Nanobody variants against a RelE/ParE family toxin

The target was a type II toxin-antitoxin system RelE/ParE family toxin from Bacteroidota.

Target sequence: MEIIYKKRFLKDLKSIPAKAQLAIKSVLDSLRNSDSLETANVDYLKMEGQRPGGNYYRIRIGQYRMGIEYVHPDLVVIMVAVRGGFYNAFPPK

Starting nanobody (VHH), numbered sequentially along the chain: EVQLVESGGGLVQPGGSLTLSCAASGFTFSDQYMAWYRQAPGKKRELVAGIFPVGWTFYMDSVKGRFTISRDNAKNSVYLQMNSLRAEDTAVYYCATGDDVSSSRNPDDYDLWGQGTLVTVSS

Predicted complex (target, then binder):
């Protein structure tokens, strides 16, 4: 899959500890090497409470959550944050 | 005044090495994903390598193991070390970035480009 990274995600990474960055990178590598989100063997869930037809998902990575928009075969990485802060900001309204 | 300026291109023999530089101004360089593209005569621009603000790098298969991308945030610069150069590496090389950064092969995702520096690999 091709992965697109939003500027917010790039900024979020700068504040994340190096060990957690490696775990996030491993998940991104799994996604890049897969044909789809469903085959990537990542802990994903479609977000509830979004508009009908919404395409926002979160991926669990330890204490972190990565917010994505996914319409096969395109995957957009929007943000990453610790669990508590993540759900205040994602999904976008 | 927002600009990218490439330098370091030239004529080199096959198997030789060059270092390209890209100087950035007018924006917050340390927050930006930076990419090198190249365009050979009669071909489309193609992605060569990219580097994240946090230093993660990726390379196209055609250059992996021969080229190294790096950045110096204090100098607002990105570099491309090119080793083991081949005739097929002959191209104009561009650095690029954009507001919605992509590691994709689609050059339309990038909205800021340098003017380019020519690399010629010839006997």
């Amino acid at each position: 899959m091709e992965i697109i990274y939003k500027k917010r995600f790039l900024k979020d990474l700068k504040s994340i500890p190096a060990k957690a960055q490696l775990a996030i990178k491993s998940v991104l590598d799994s996604l890049r090497n897969s044909d789809s989100l469903e085959t990537a063997n990542v802990d994903y869930l479609k977000m509830e409470g979004q508009r009908p037809g919404g395409n926002y998902y979160r991926i669990r990575i330890g204490q972190y959550r990565m917010g994505i928009e996914y319409v096969h075969p395109d995957l957009v990485v929007i943000m990453v944050a610790v669990r508590g802060g993540f759900y205040n900001a994602f999904p976008p309204k | 005044e927002v600009q990218l300026v490439e330098s370091g291109g030239g004529l080199v023999q096959p198997g030789g090495s060059l270092t390209l530089s890209c100087a950035a101004s007018g924006f917050t360089f340390s927050d930006q994903y930076m990419a090198w593209y190249r365009q050979a005569p009669g071909k489309k621009r193609e992605l060569v390598a990219g580097i994240f603000p946090v230093g993660w790098t990726f390379y196209m298969d055609s250059v992996k193991g021969r080229f190294t991308i790096s950045r110096d945030n204090a100098k607002n610069s990105v570099y491309l070390q090119m080793n083991s150069l081949r005739a097929e590496d002959t191209a104009v090389y561009y650095c690029a970035t954009g507001d919605d950064v992509s590691s994709s092969r689609n050059p339309d995702d990038y909205d800021l480009w340098g003017q380019g520096t020519l690399v010629t690999v010839s006997s």

All structures and outcomes below were computed with a structural model and remain plausible predictions, untested by experiment.

The first mutant, P53I+S103K, was predicted to impair binding severely relative to the starting nanobody, which served as the template. Pro53 in CDR2 had rested against target Leu10, and Ser103 in CDR3 against target Tyr5. The mutant could not be placed reliably on the toxin. Losing proline's rigidity or adding a long cationic side chain might have been responsible, and neither mutation was kept.

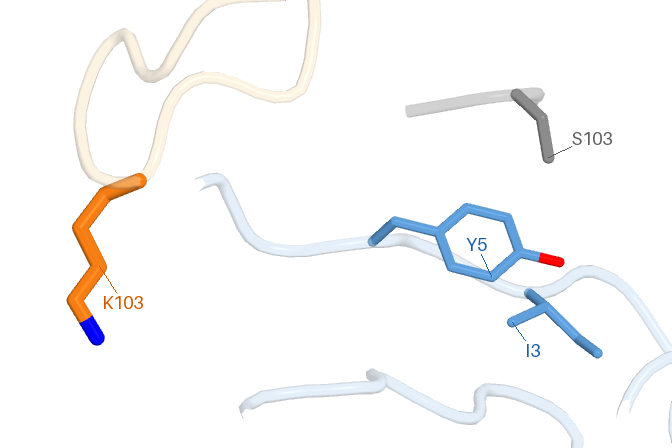
S103K overlaid on the template's pose near target Ile3 and Tyr5, with the old side chain gray, the new one orange and target residues blue. Dashes in these pictures mark polar contacts in a single prediction; the description keeps to bonds found in a majority of the models.

Predicted affinity fell sharply with Y33I+F52L+W56L+S104T. In the template's CDR2, Phe52 lay against target Tyr5 and Leu10, while Trp56 spanned target Leu13, Gln21, Ile24, Lys25 and Leu28. Tyr33 in CDR1 grazed target Leu10, and Ser104 in CDR3 hydrogen-bonded to target Glu2. Replacing three aromatic side chains at once may have removed too much packing surface, though no dependable binding mode emerged to show this.

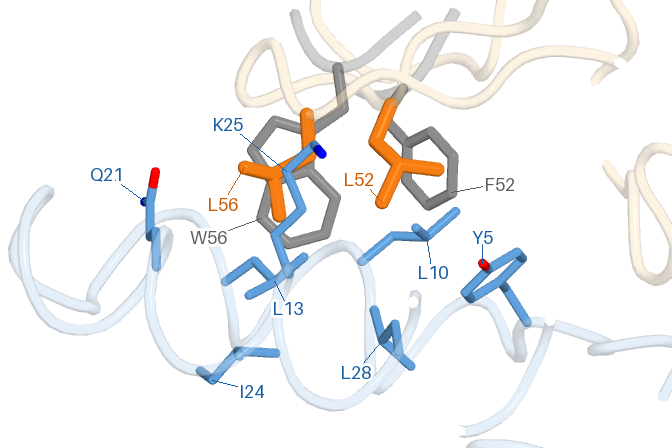
W56L and F52L with target Tyr5, Leu10, Leu13, Gln21, Ile24, Lys25 and Leu28.

Y33D+D99Y+S102N+S103D was computed to be highly unfavorable. It put carboxylates where the binder had approached target Leu10 and Tyr5, removed one near target Lys7, and enlarged Ser102 beside the target's N-terminal strand. Burying charge against nonpolar side chains was a plausible cost, but the mutant's position on the toxin was uncertain.

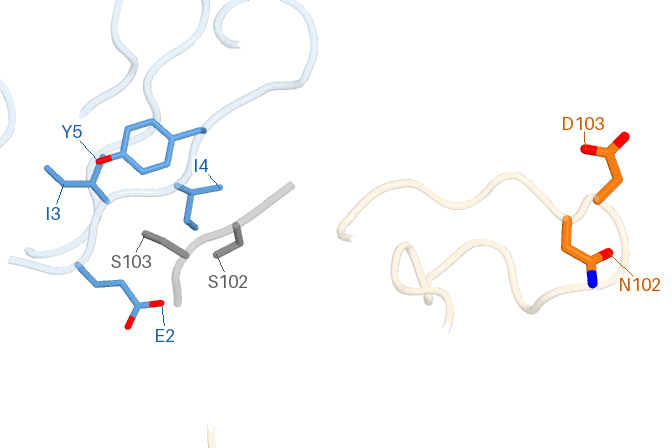
S102N and S103D overlaid on the template's pose beside target Glu2, Ile3, Ile4 and Tyr5.

F52L+W56F was predicted to impair binding. Leu52 kept the phenylalanine's contacts with target Tyr5 and Leu10. Phe56 still met target Leu13, Gln21 and Lys25, but no longer reached Ile24 and Leu28 as tryptophan had. Both replacements were hydrophobic and smaller, so looser packing at either site could have accounted for the decline.

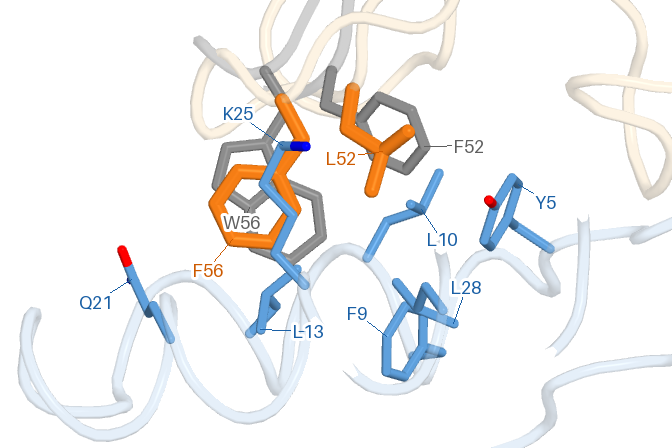
W56F and F52L among target Tyr5, Phe9, Leu10, Leu13, Gln21, Lys25 and Leu28.

With F52W+V54Y+W56Y+S104H, predicted affinity fell steeply. Val54 in CDR2 had sat against target Leu13 and Lys14, and enlarging it together with Phe52 may have crowded that helix. The mutant also altered the ring at position 56 and replaced the serine that bonded to target Glu2. Its modelled complex was too uncertain to distinguish these effects.

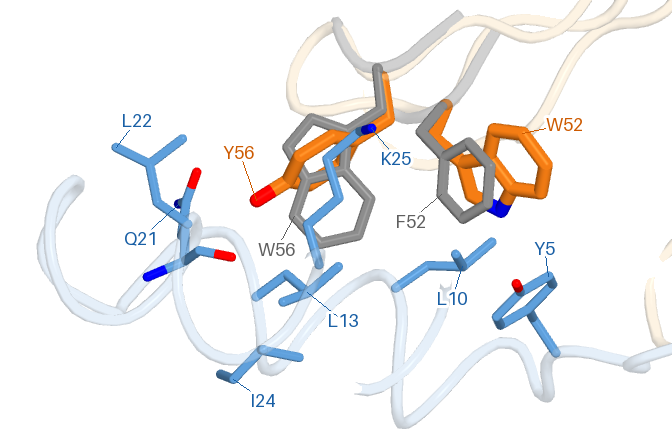
W56Y and F52W overlaid on the template's pose, with target Tyr5, Leu10, Leu13, Gln21, Leu22, Ile24 and Lys25.

The single mutation V54T was computed to be strongly unfavorable. Threonine has nearly the shape of valine, with a hydroxyl in place of one methyl group, yet the mutant had no well-defined placement on the target. This suggested that the surface formed by target Leu13 and the aliphatic stem of Lys14 needed a nonpolar partner.

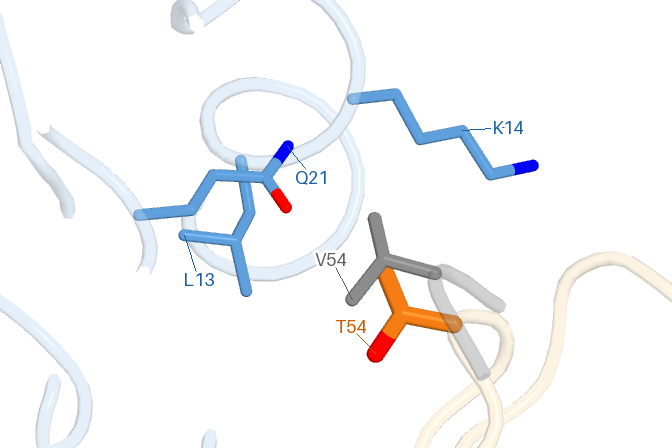
V54T beside target Leu13, Lys14 and Gln21.

W56E was predicted to impair binding greatly. Glutamate could in principle have paired with target Lys25, but no credible complex was obtained. The tryptophan had also covered target Leu13, Ile24 and Leu28, and a carboxylate was probably a poor match for that hydrophobic patch.

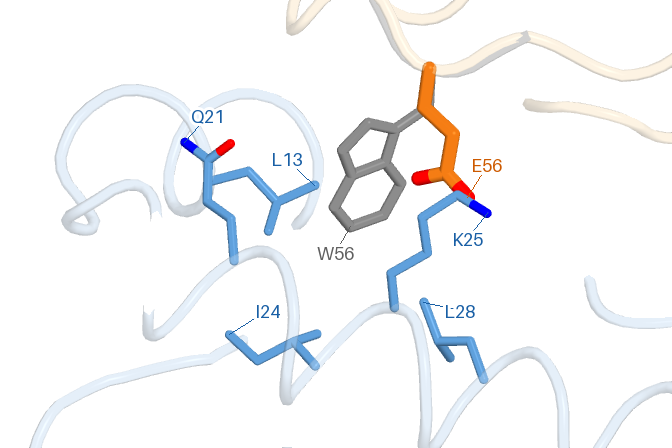
W56E overlaid on the template's pose, facing target Leu13, Gln21, Ile24, Lys25 and Leu28.

Predicted affinity rose sharply with D109Y, which became the new template. Asp109 in CDR3 had held a negative charge close to target Glu2, whereas Tyr109 leaned on target Ile4, so the gain likely combined relief of repulsion with new packing. Elsewhere in the loop, Asp100 gained a main-chain hydrogen bond with target Lys7, Val101 settled against target Lys6, and Ser103 took over from Ser104 in bonding to target Glu2.

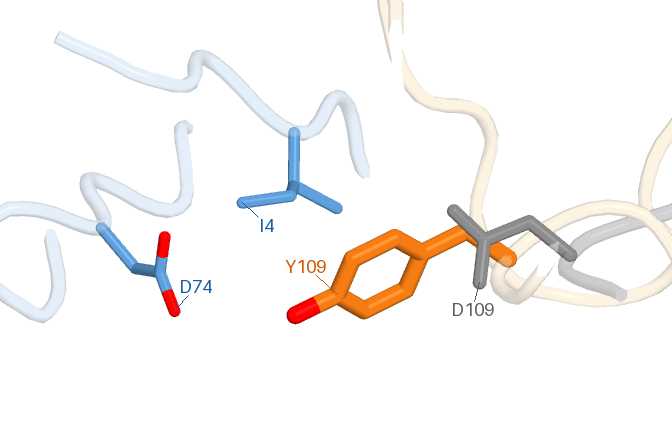
D109Y with target Ile4 and Asp74.

On this template, S30Q+V54Q+V101F+R105K was computed to be very unfavorable. Gln30 in CDR1 lost the serine's backbone hydrogen bond to target Lys14, and Gln54 only skimmed target Leu13 and Gln21. Binder Asp31 also stopped packing against target Lys11, as did Trp56 against Ile24 and Leu28. In CDR3, Phe101 extended to target Val76 and the Lys105 backbone bonded to target Glu2. A polar residue at position 54 was a likely contributor, given V54T.

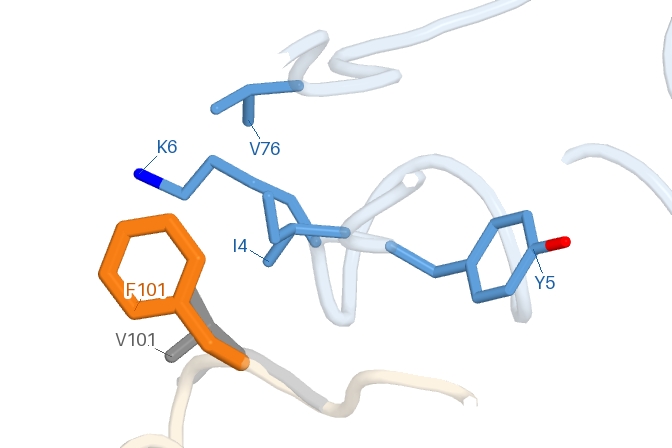
V101F with target Ile4, Tyr5, Lys6 and Val76.

Y33M+S102T was predicted to improve binding, and both mutations were carried forward. Met33 nestled against target Tyr5 and Leu10, which the tyrosine had only brushed, while Thr102 preserved the serine's main-chain hydrogen bond with Tyr5. Binder Asp99 gained a salt bridge to target Lys7, and Ser104 a hydrogen bond to the backbone of target Ile3. Flexible methionine may have fitted more closely, and β-branched threonine may have steadied the strand pairing, but neither was tested alone.

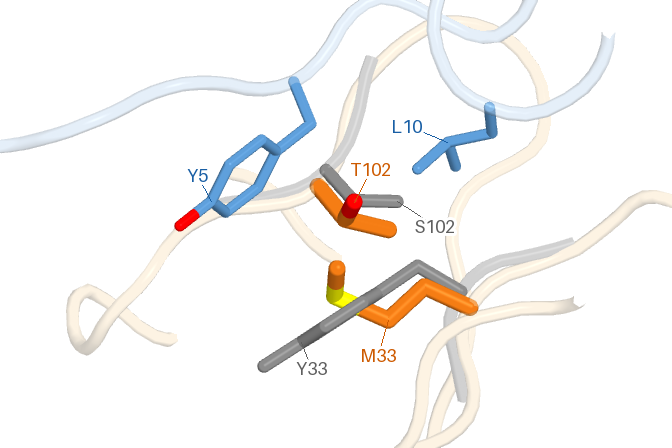
S102T and Y33M next to target Tyr5 and Leu10.

P53E+S104F brought a large fall in predicted affinity. Glu53 lay against target Lys14, giving up the proline's contact with Leu10. Ser104 had hydrogen-bonded to the backbone of target Ile3 through both its main chain and its hydroxyl while fitting against Ile3 and Arg32, but Phe104 found no lasting partner and was perhaps too bulky. Binder Arg105 picked up contact with target Glu2, while the Ser30 bond to target Lys14 and the Asp100 salt bridge to target Lys6 disappeared.

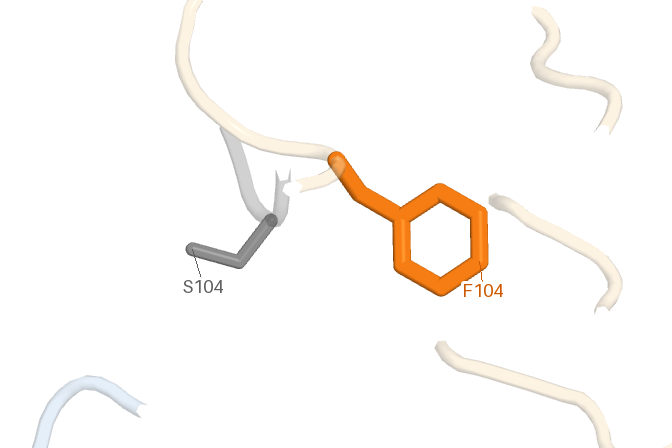
S104F with the template overlaid on the mutant's pose and no target residue near enough to draw.

V54T+S103G was predicted to impair binding severely. Thr54 stayed against target Leu13 but lost the valine's contact with Lys14, and Gly103 lacked the serine's hydrogen bond to target Glu2. Because V54T alone had been so costly on the starting nanobody, it was the likelier cause here.

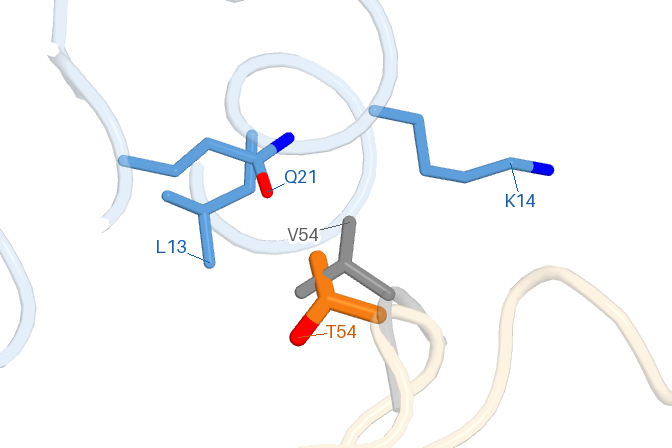
V54T near target Leu13, Lys14 and Gln21.

V101Y left predicted affinity essentially unchanged and was not adopted. Tyr101 retained the valine's packing against target Ile4 and Lys6 and also reached Val76. The position appeared to have room for an aromatic ring, although the added contact brought no evident benefit.

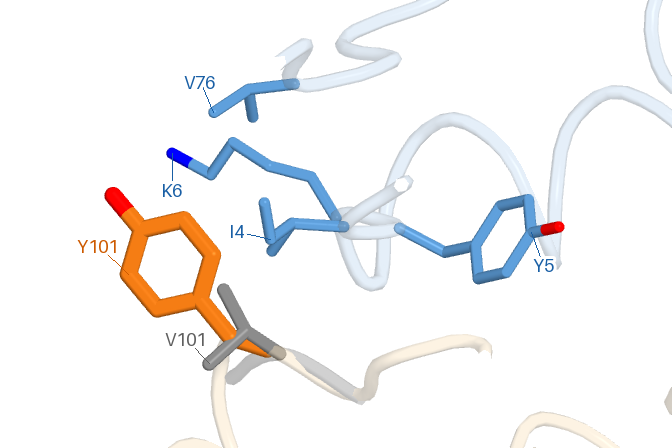
V101Y alongside target Ile4, Tyr5, Lys6 and Val76.

W56I+V101L+S103G+N106S was computed to be favorable and became the template. Ile56 kept only target Gln21 and Lys25 from the tryptophan's broad footprint, but its CDR2 neighbors engaged more: Phe52 reached target Leu13, the Thr57 backbone bonded to target Lys25, and Phe58 met target Tyr5. In CDR3, Leu101 held the valine's contacts, Gly103 gave up the hydrogen bond to target Glu2, and Ser106 made one through its backbone where asparagine had hardly made contact.

The cost included Met33's packing against target Leu10 and Asp99's salt bridge to target Lys7. A smaller hydrophobic residue at 56 and a flexible glycine at 103 may have let both loops seat better, though no single mutation could be credited.

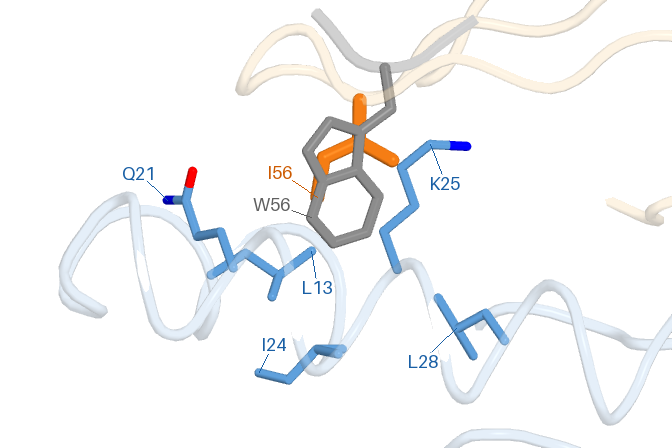
W56I with target Leu13, Gln21, Ile24, Lys25 and Leu28.

Predicted affinity fell with F52M+F58S. Phe52 had bridged target Tyr5, Leu10, Leu13 and Leu28, whereas Met52 kept Tyr5 and Leu10 and added Phe9. Ser58 retained none of the ring's packing against target Tyr5 and Arg32. Binder Ser104 also slipped off those residues while gaining a hydrogen bond to target Glu2, and Ile56 left target Gln21. The two rings together seemed to support the packing around them.

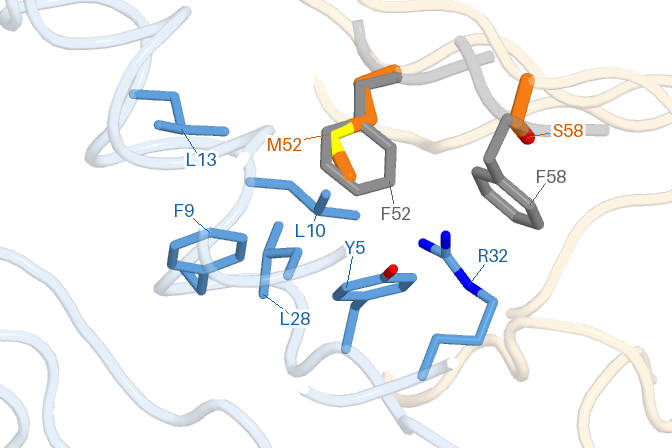
F52M and F58S with target Tyr5, Phe9, Leu10, Leu13, Leu28 and Arg32.

F52V+F58H+S104T+Y109D was computed to be highly unfavorable. It shortened Phe52, made position 58 more polar, added a methyl group to the closely fitted Ser104, and restored the negative charge near target Glu2. No reliable complex was modelled. Reversing the earlier gain from D109Y probably contributed, and the other mutations may have added to the loss.

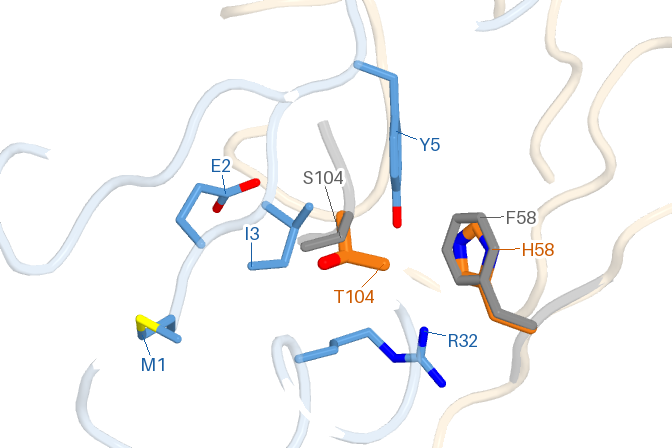
S104T and F58H overlaid on the template's pose, with target Met1, Glu2, Ile3, Tyr5 and Arg32.

D99Y on its own was predicted to impair binding greatly. Asp99 had made only glancing contact with target Lys7, and Tyr99 had no consistent partner, so local contacts did not explain the size of the effect. The nanobody shifted on the toxin. Its Met33 regained target Leu10 and its Tyr37 bonded to target Glu2, while Ser30, Val54 and Phe58 lost their contacts with target Lys14, Gln21 and Tyr5, respectively.

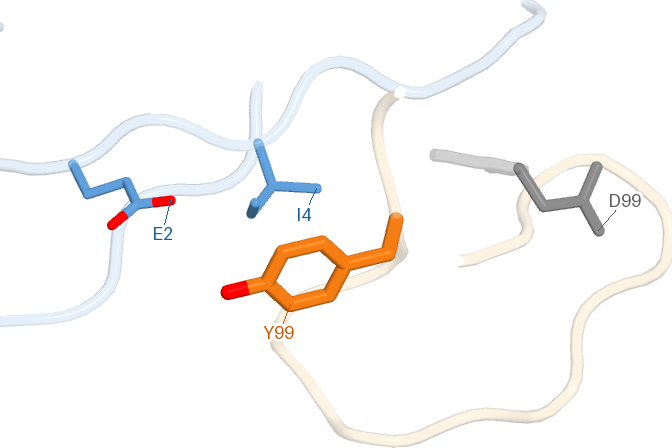
D99Y with the template overlaid on the mutant's pose, showing target Glu2 and Ile4.

For Q32E+F52I+V54H+F58W, predicted affinity fell far below the template's. Gln32 in CDR1 had been peripheral, near target Lys7, but the other three residues had formed much of CDR2's nonpolar face. The mutant's binding mode was unresolved. Placing a larger, polar histidine against target Leu13 was one likely cost, and losing the ring at 52 or enlarging the one at 58 could have been others.

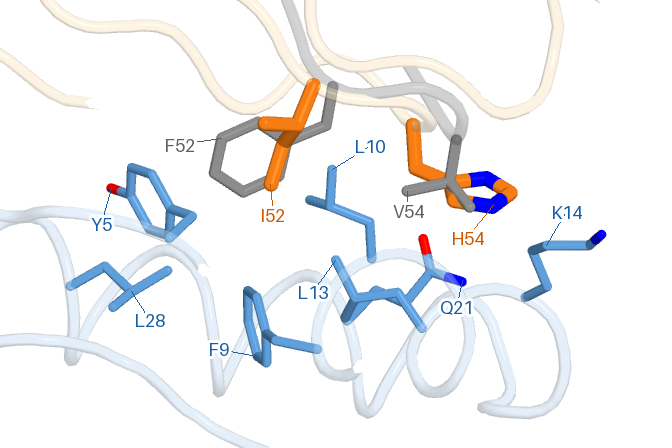
F52I and V54H among target Tyr5, Phe9, Leu10, Leu13, Lys14, Gln21 and Leu28.

S30A+F52I+I56H+F58L was computed to be strongly unfavorable. Ser30 had bonded to target Lys14 through its backbone, which alanine could in principle also do. The removal of both rings around target Tyr5 and the more polar residue against target Gln21 and Lys25 were therefore likelier causes, although the mutant could not be positioned well enough to tell.

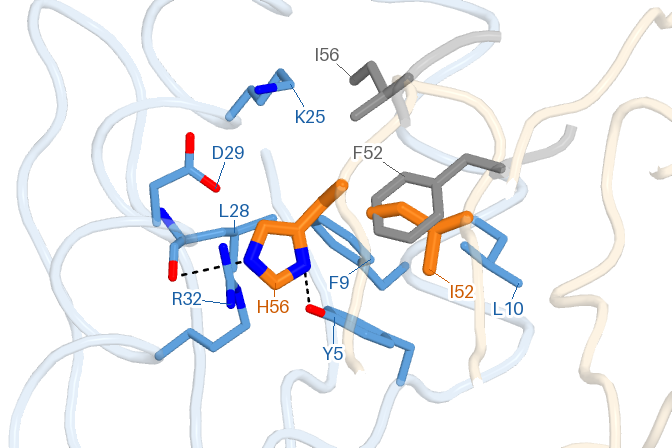
F52I and I56H with target Tyr5, Phe9, Leu10, Lys25, Leu28, Asp29 and Arg32.

The best design overall carried Y33M+W56I+V101L+S102T+S103G+N106S+D109Y. Its predicted affinity was far above that of the starting nanobody, and its interface was modelled with confidence.

Final sequence: EVQLVESGGGLVQPGGSLTLSCAASGFTFSDQMMAWYRQAPGKKRELVAGIFPVGITFYMDSVKGRFTISRDNAKNSVYLQMNSLRAEDTAVYYCATGDDLTGSRSPDYYDLWGQGTLVTVSS

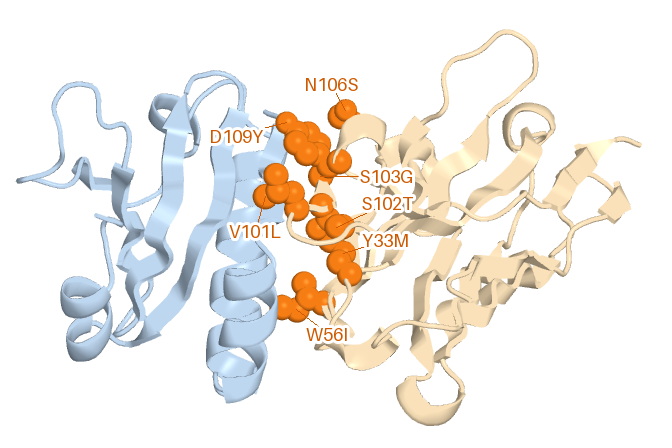
The whole final complex, with the target pale blue, the binder pale orange and side chains that differ from the start as orange spheres.

Taken together, the predictions favored a binder that paired CDR3 with the toxin's N-terminal strand and covered the neighboring helices with a nonpolar CDR2. Binder Asp100, Thr102 and Ser104 made main-chain hydrogen bonds with target Lys7, Tyr5 and Ile3. Asp100 added a salt bridge to target Lys6, the small hydroxyl side chain at 104 reached the target backbone, and the main chain of residues 104 to 106 held target Glu2. Tyrosine was much preferred to aspartate at 109, beside target Glu2 and Ile4, while position 101 accepted hydrophobic side chains of several sizes.

In CDR2, the favored set was phenylalanine at 52 and 58 around target Tyr5, proline at 53 on target Leu10, valine at 54 on target Leu13, and a hydrophobic residue at 56 that did not have to be large. CDR1 contributed Met33 against target Tyr5, with Ser30 and Asp31 holding target Lys14. The clearest things to avoid, each shown by a single mutation, were a polar group at 54, a negative charge at 56 or 109, and tyrosine in place of Asp99. Every mutant that replaced Phe52 or Ser104 was also predicted to bind less well, though always in combination with other changes.